# Substitutions in a nanobody designed against a PadR-family protein

The target is a transcription regulator PadR N-terminal domain-containing protein from Halobacteria.

Target sequence: MEDLNAFQRDLLYVNESVGEASGLEIKDVLDSHYDEEIDTSRLYPNLDELVDRGLIDKGSIDGRTNSYTLSEEGHQALAARREWEESLKPTD

Starting nanobody, numbered sequentially along the chain: QVQLVESGGGVVQPGRSLRLSCAASGFIIDYLATGWYRQAPGKQRELVASISSFGKETNYADSVKGRFTISRDNSKNTMYLQMNSLKPEDTAVYYCAKAIEYDGGMRPVYWGQGTQVTVSS

Modelled complex:
Amino acid sequence: MEDLNAFQRDLLYVNESVGEASGLEIKDVLDSHYDEEIDTSRLYPNLDELVDRGLIDKGSIDGRTNSYTLSEEGHQALAARREWEESLKPTD
Amino acid sequence: QVQLVESGGGVVQPGRSLRLSCAASGFIIDYLATGWYRQAPGKQRELVASISSFGKETNYADSVKGRFTISRDNSKNTMYLQMNSLKPEDTAVYYCAKAIEYDGGMRPVYWGQGTQVTVSS
Repeated sequence: MEDLNAFQRDLLYVNESVGEASGLEIKDVLDSHYDEEIDTSRLYPNLDELVDRGLIDKGSIDGRTNSYTLSEEGHQALAARREWEESLKPTD
Repeated sequence: QVQLVESGGGVVQPGRSLRLSCAASGFIIDYLATGWYRQAPGKQRELVASISSFGKETNYADSVKGRFTISRDNSKNTMYLQMNSLKPEDTAVYYCAKAIEYDGGMRPVYWGQGTQVTVSS
């Protein structure tokens, strides 16, 4: 998690929010978040790196479209990140 | 895991109203394009109404315009179809779907199990 850049971390959170999804669905959420159009030449290599790291599982939707799903390891990494972020918040 | 569960179907008389619900889990419904489809006996499944990613645009089949309204309640992660002035021709199994948007439409990629709507005298 700490060796990921901010874009790759954003990809993990976005994939969590959309479930098993195409790259275009992930891109739509990123475009909205960044208020700009993200290049697919940036998107797909970063998704594939997260697949290679075991944080995203790559599959197929209906045999025509690649799908991306947060892996078990990816879910655990985000849960740990959220826990760490929560521990940094001042309490009452 | 993406799940879509329809509810609210039933048997009603012509001219009456029904509201269908589609509870989504495994994704944030506001973030993606979703829609309602229906399939009458012996017919192909057809788009009834859709709502785009982030709710920017809605579309309706000509046969339901002015009678049906699609909406989403993002706090409940639920999509609705309000069906007014129901006709026997509206009789079908209604499905909600998560879909990929294209410039000319949408391609559904996940479906719910369906809820039966029957409009008869």

Every structure and outcome here reflects a computer's prediction of the interface, not a laboratory measurement.

## I100V and Y110P

In the binder's CDR3, I100 rests against target E25 and T65, while Y110 lies against and hydrogen-bonds to target E20. For binding, are I100V and Y110P a pair to keep or toss?

Result: Toss; predicted binding is far worse. The candidate cannot be placed reliably on the target. Valine offers less surface and proline loses the tyrosine's ring and hydroxyl, so either could be responsible.

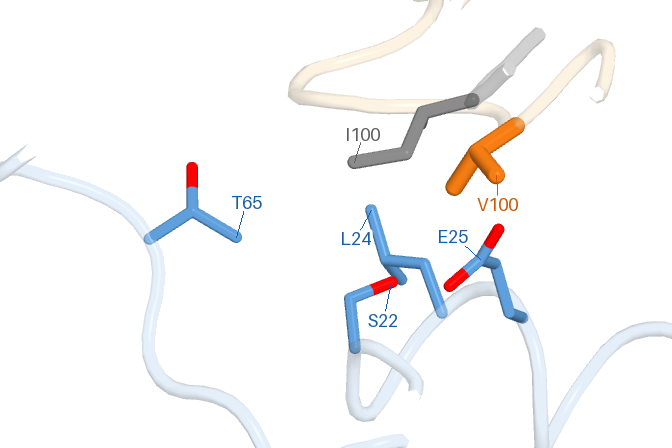
I100V near target S22, L24, E25 and T65, with the old side chain gray, the new one orange and target residues blue. Throughout, dashed lines are the polar contacts of just the one model drawn; the description keeps to bonds found in a majority of the models.

## G26H

G26, in CDR1, only grazes target E16, V18 and G19. Does G26H tend to improve or spoil binding?

Result: It is predicted to spoil it, so the starting design stays. No dependable binding arrangement emerges. The loop may need glycine's flexibility or small size.

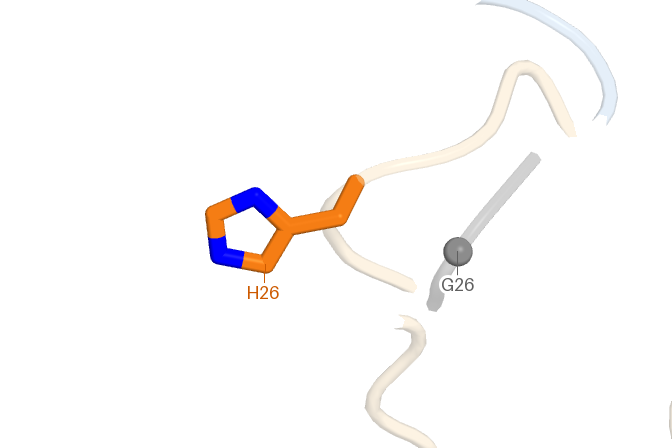
G26H, with no target residue close enough to draw.

## R107N and Y110N

In CDR3, R107 forms a salt bridge with target D62, hydrogen-bonds to T65 and lies against the like-charged R64. Binder Y110 holds target E20. Are R107N and Y110N expected to increase affinity?

Result: No; little change is expected, and the starting design stays. The binder shifts, with N107 meeting target I61 and N110 finding no steady partner. Binder K98 trades its salt bridge with target E25 for a hydrogen bond to the V18 backbone, while binder F54 and I100 gain packing. Gains may offset losses.

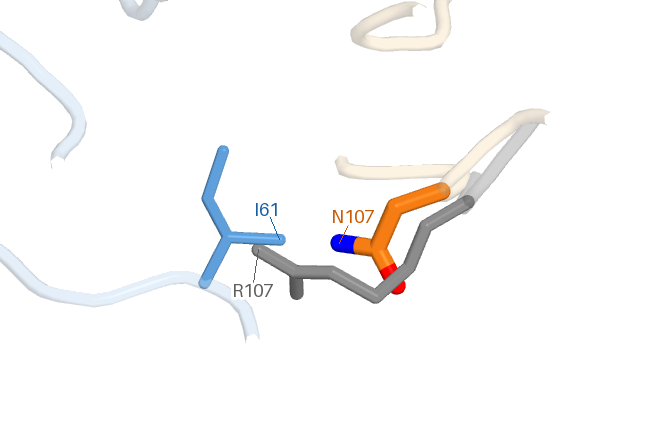
R107N beside target I61, with the old binder laid onto the new pose.

## S53G and K56R

In CDR2, S53 brushes target D28, and K56 has no lasting contact. Do S53G and K56R make the binder stick better?

Result: Yes, predicted binding improves, and this becomes the best design so far. The binder shifts, R56 forms a salt bridge with target D28, and binder F54 settles against the same aspartate. G53 has no steady contact, and binder K98 again trades target E25 for the V18 backbone. Arginine's longer reach may explain the gain, though glycine could also help the loop adjust.

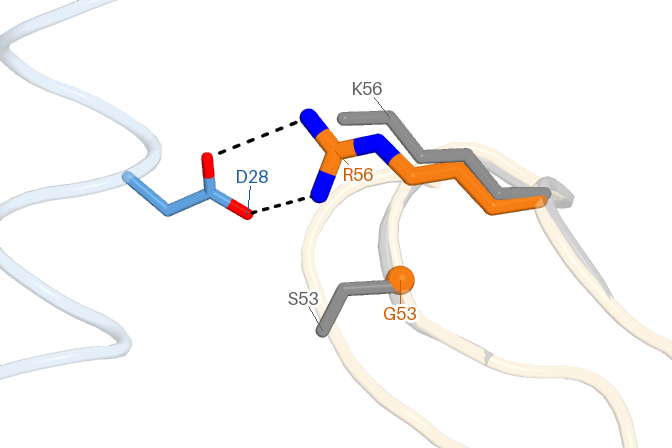
K56R and S53G beside target D28, with the old binder laid onto the new pose.

## L32N and E101P

L32, in CDR1, touches target V18 and E25. E101, in CDR3, makes a backbone hydrogen bond to target E25 despite their like charges. With L32N and E101P, is binding tightened or loosened?

Result: Greatly loosened in the prediction, so neither is kept. The binder's placement becomes uncertain. Asparagine puts a polar group at a hydrophobic contact, and proline lacks the backbone NH, which may outweigh any relief from charge repulsion.

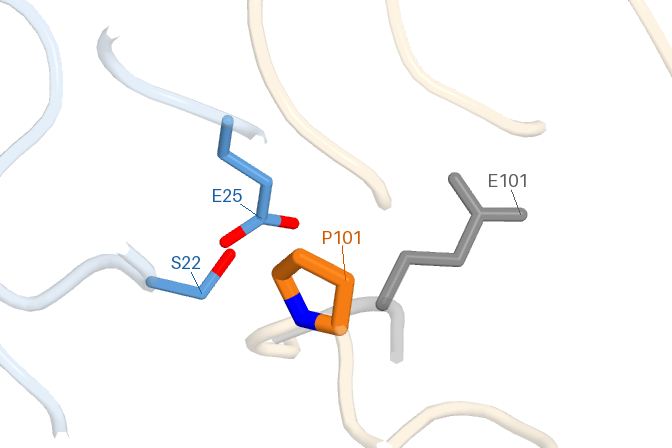
E101P near target S22 and E25, with the candidate laid onto the earlier pose.

## F27S and L32T

CDR1 residues F27 and L32 both lean on target V18, and L32 also reaches target E25. F27S with L32T: keep or toss?

Result: Toss; computed binding falls sharply. No well-defined complex emerges. Two smaller, polar side chains probably cover target V18 poorly, though their effects cannot be separated.

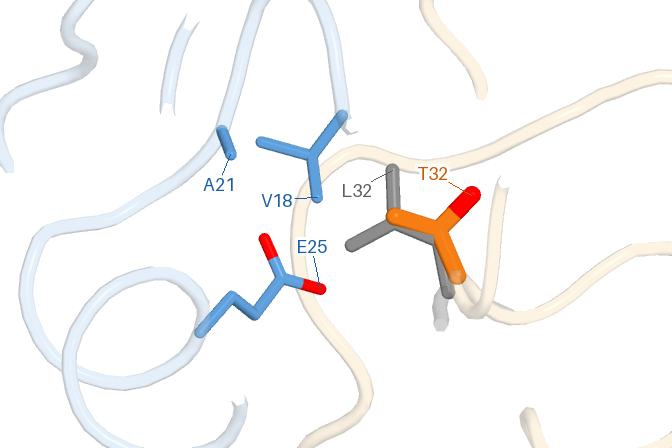
L32T near target V18, A21 and E25, with the candidate laid onto the earlier pose.

## Y102R

In the best design so far, CDR3 residue Y102 lies against target I61. Is Y102R likely to improve or spoil binding?

Result: It is predicted to spoil it badly, and Y102 stays. The candidate has no reliable position on the target. A flexible, charged arginine is probably a poor replacement for an aromatic ring against isoleucine.

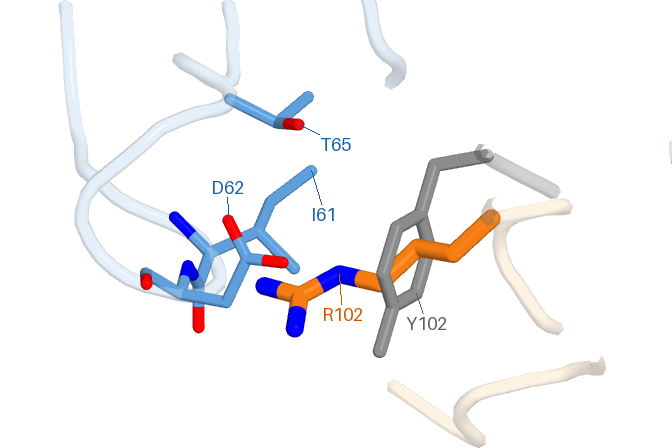
Y102R near target I61, D62 and T65, with the candidate laid onto the earlier pose.

## Y31P and R56I

Y31, in CDR1, spans target S17, V18 and V29, while R56, in CDR2, pairs with target D28. Are Y31P and R56I expected to increase affinity?

Result: No; a large decrease is expected, and both are dropped. The new contacts are too uncertain to read. Isoleucine cannot form the salt bridge, and proline removes a broad ring and may distort CDR1.

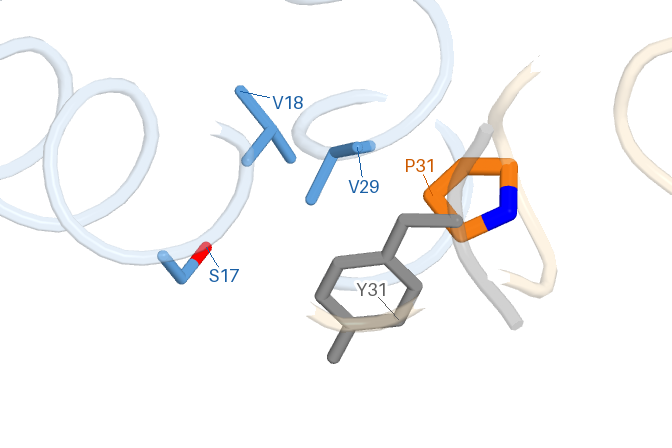
Y31P near target S17, V18 and V29.

## L32I

The CDR1 leucine at position 32 contacts target V18 and E25. Does L32I make the binder stick better?

Result: Yes, modelled binding improves, and L32I is carried forward. I32 keeps the contact with target V18 but no longer presses against E25. Its different branching may preserve hydrophobic packing while giving the charged glutamate more room.

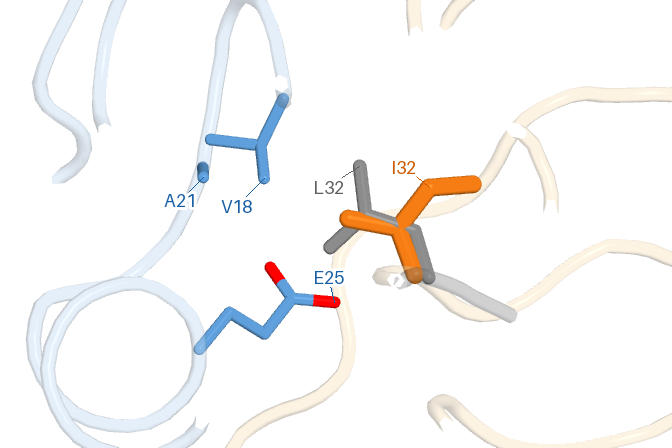
L32I near target V18, A21 and E25.

## F54G and R56K

In CDR2, F54 covers target D28, V29 and S32, beside the salt bridge from binder R56 to D28. With F54G and R56K, is binding tightened or loosened?

Result: Much loosened, by the look of the prediction, so both are rejected. Neither new residue makes a steady contact, and binder Y31 slips off target S17. Losing both the ring and the salt bridge probably releases CDR2 from this helix; lysine's positive charge does not preserve the pairing here.

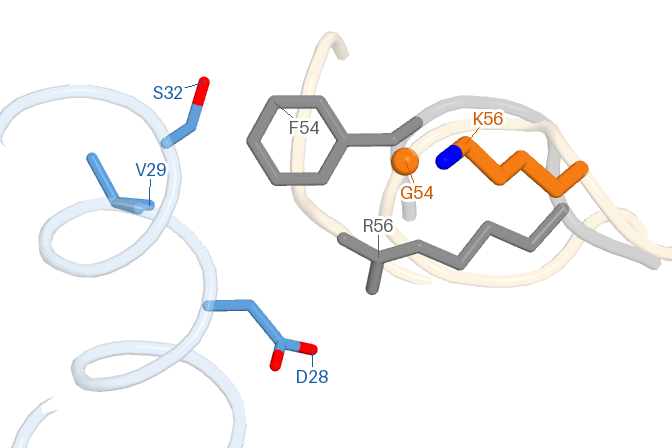
F54G and R56K near target D28, V29 and S32.

## A99Q

A99, in CDR3, has only a glancing contact with target E25. For binding, is A99Q one to keep or toss?

Result: Either; predicted binding is about the same, and A99 stays. Q99 also just skims target E25, while binder R107 loses its packing against target I61. The longer side chain seems to find nothing useful to hold.

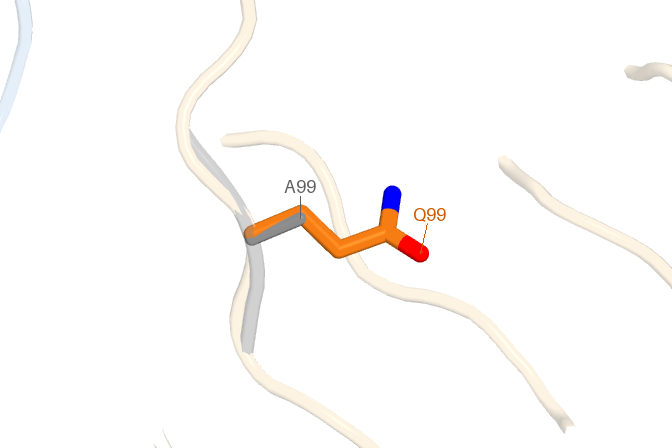
A99Q, with no target residue close enough to draw.

## Y31S and Y110N

Y31, in CDR1, covers target S17, V18 and V29, whereas Y110, in CDR3, now only brushes target E20. Do Y31S and Y110N tend to improve or spoil binding?

Result: They are predicted to spoil it severely, and neither is kept. S31 scarcely reaches target V18 and V29, and N110 has no steady partner. Binder F54 slides toward target L24 and E25, and the R56 salt bridge breaks. Y31S is the likelier cause, since Y110N appears in an earlier neutral candidate, but it is not tested alone.

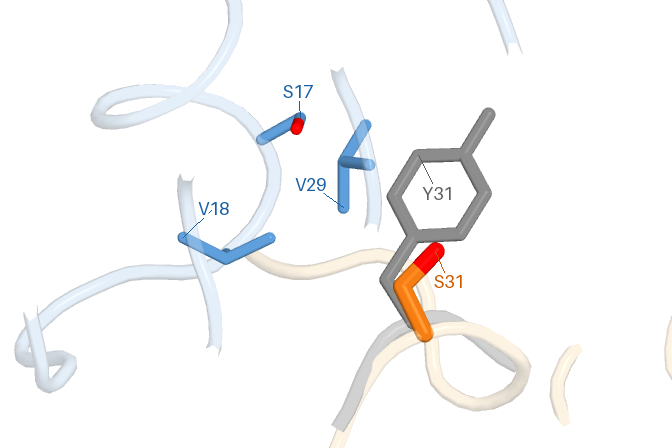
Y31S near target S17, V18 and V29.

## I32A and I100L

I32, in CDR1, touches target V18, and I100, in CDR3, sits against target E20, A21, S22 and I61. Are I32A and I100L expected to increase affinity?

Result: Yes, an increase is expected, and both join the best design so far. A32 only grazes target V18, and L100 keeps target E20, A21 and I61 but leaves S22. Binder Y110 regains its hydrogen bond and packing with target E20. The pair may let the loops seat better, though neither substitution can take sole credit.

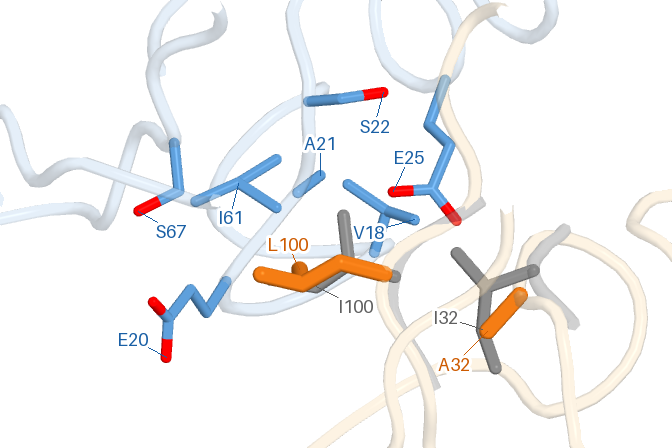
I100L and I32A near target V18, E20, A21, S22, E25, I61 and S67.

## F27H and F54Y

F27, in CDR1, rests on target V18, and F54, in CDR2, on target D28, V29 and S32. Do F27H and F54Y make the binder stick better?

Result: No, predicted binding is far worse, and both phenylalanines stay. No trustworthy arrangement emerges. Both replacements are aromatic but more polar, which suggests that at least one of these valine contacts needs a nonpolar partner.

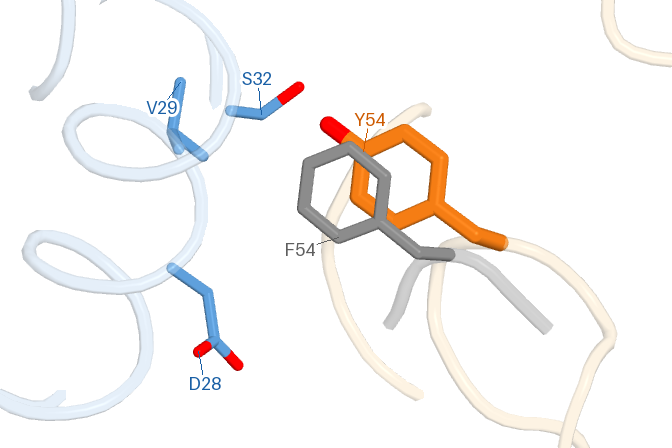
F54Y near target D28, V29 and S32, with the candidate laid onto the earlier pose.

## R56H and V109K

R56 supplies CDR2's salt bridge to target D28, while V109, in CDR3, lightly touches target E20. With R56H and V109K, is binding tightened or loosened?

Result: Loosened, according to the prediction, so both are dropped. K109 gains a salt bridge with target E20, but H56 loses target D28, and binder F54 moves from target V29 and S32 to L24 and E25. The new charge pair apparently cannot make up for the disturbance at CDR2.

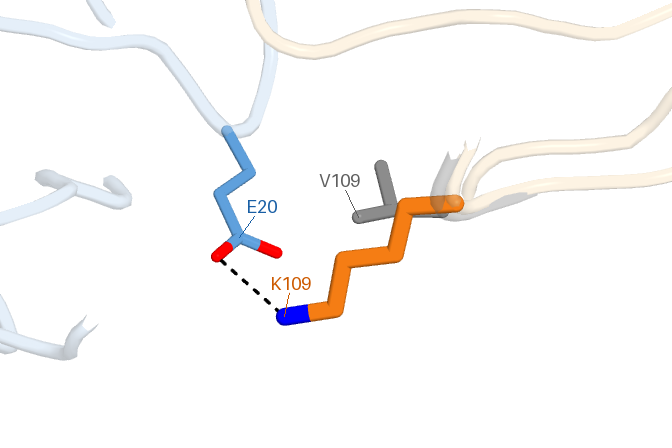
V109K beside target E20.

## A32F and Y110Q

A32, in CDR1, just reaches target V18, and Y110, in CDR3, lies against and hydrogen-bonds to target E20. A32F with Y110Q: keep or toss?

Result: Toss; modelled binding worsens greatly. The binder cannot be positioned with any certainty. Phenylalanine may be too bulky for position 32, and glutamine may not reproduce the tyrosine's packing.

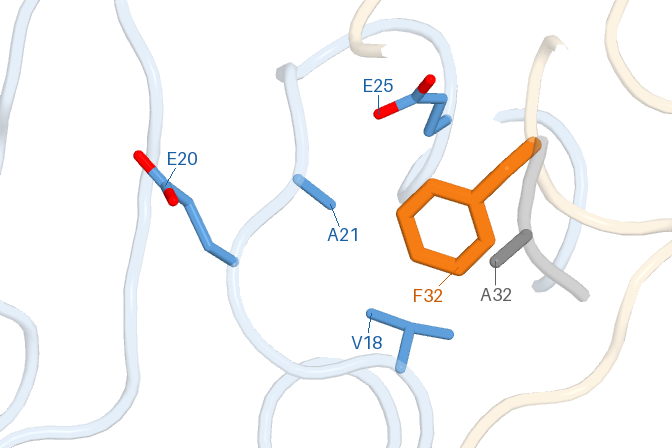
A32F near target V18, E20, A21 and E25.

## L100I and R107L

In CDR3, L100 contacts target E20, A21 and I61, while R107 lies against target I61 and hydrogen-bonds to its backbone. Are L100I and R107L likely to improve or spoil binding?

Result: They are predicted to spoil it, and neither is kept. I100 regains target S22, but L107 hardly reaches target I61. Binder F27 leaves target V18, and binder F54 slips off target V29 and S32. Leucine's side chain cannot make the arginine's hydrogen bond, which may contribute, as may the return to isoleucine.

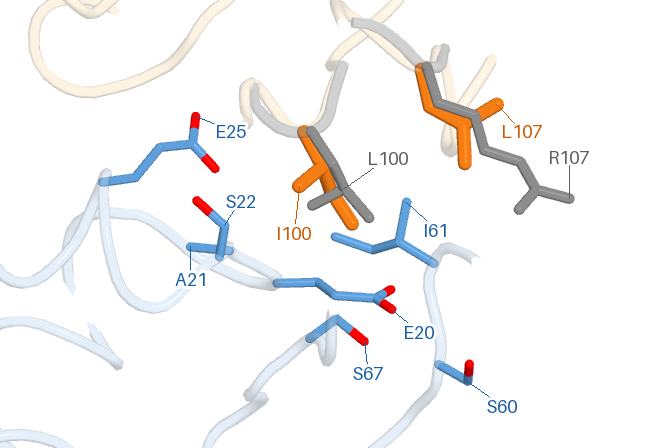
L100I and R107L near target E20, A21, S22, E25, S60, I61 and S67.

## F54M and L100D

F54, in CDR2, lies across target D28, V29 and S32, and L100, in CDR3, nestles among target E20, A21 and I61. Are F54M and L100D expected to increase affinity?

Result: No; a large decrease is expected, and both are rejected. No settled binding arrangement emerges. Aspartate would put a negative charge beside target E20 and against nonpolar side chains, while methionine lacks phenylalanine's flat face.

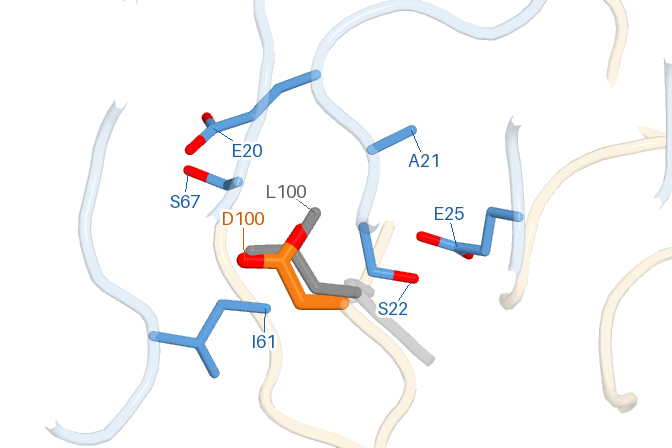
L100D near target E20, A21, S22, E25, I61 and S67, with the candidate laid onto the earlier pose.

## Which design is best overall?

The best design carries L32A (by way of L32I), S53G, K56R and I100L. Its predicted binding is far better than the starting design's, and its interface is modelled with confidence.

Final sequence: QVQLVESGGGVVQPGRSLRLSCAASGFIIDYAATGWYRQAPGKQRELVASISGFGRETNYADSVKGRFTISRDNSKNTMYLQMNSLKPEDTAVYYCAKALEYDGGMRPVYWGQGTQVTVSS

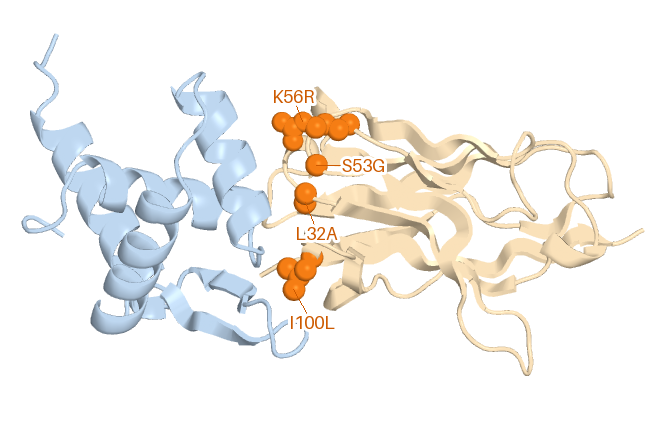
The whole final complex, with the target pale blue, the binder pale orange and side chains that differ from the start as orange spheres.

## What does this target want from a binder?

The predictions favor aromatic cover for the target's helical surface: binder F27 on V18, binder Y31 across S17, V18 and V29, and binder F54 on D28, V29 and S32. In CDR3, they favor leucine at 100 and tyrosine at 102 around target I61.

Polar contacts frame this packing. Arginine at binder position 56 is the only residue tried there that pairs with target D28. Hydrogen bonds link binder I28 to target S17, K98 to target V18 and E20, E101 to target S22 and E25, R107 to target I61, and Y110 to target E20. All but the last involve backbone atoms.

Binder position 32 does best with a modest nonpolar side chain: isoleucine, or alanine alongside L100. The predictions argue against histidine at 26 and arginine at 102. Less certainly, because the evidence comes from paired substitutions, they disfavor removing the rings at 27, 31 and 54 or making them more polar, polar or bulky residues at 32, an acid at 100, and prolines in the contacting loops.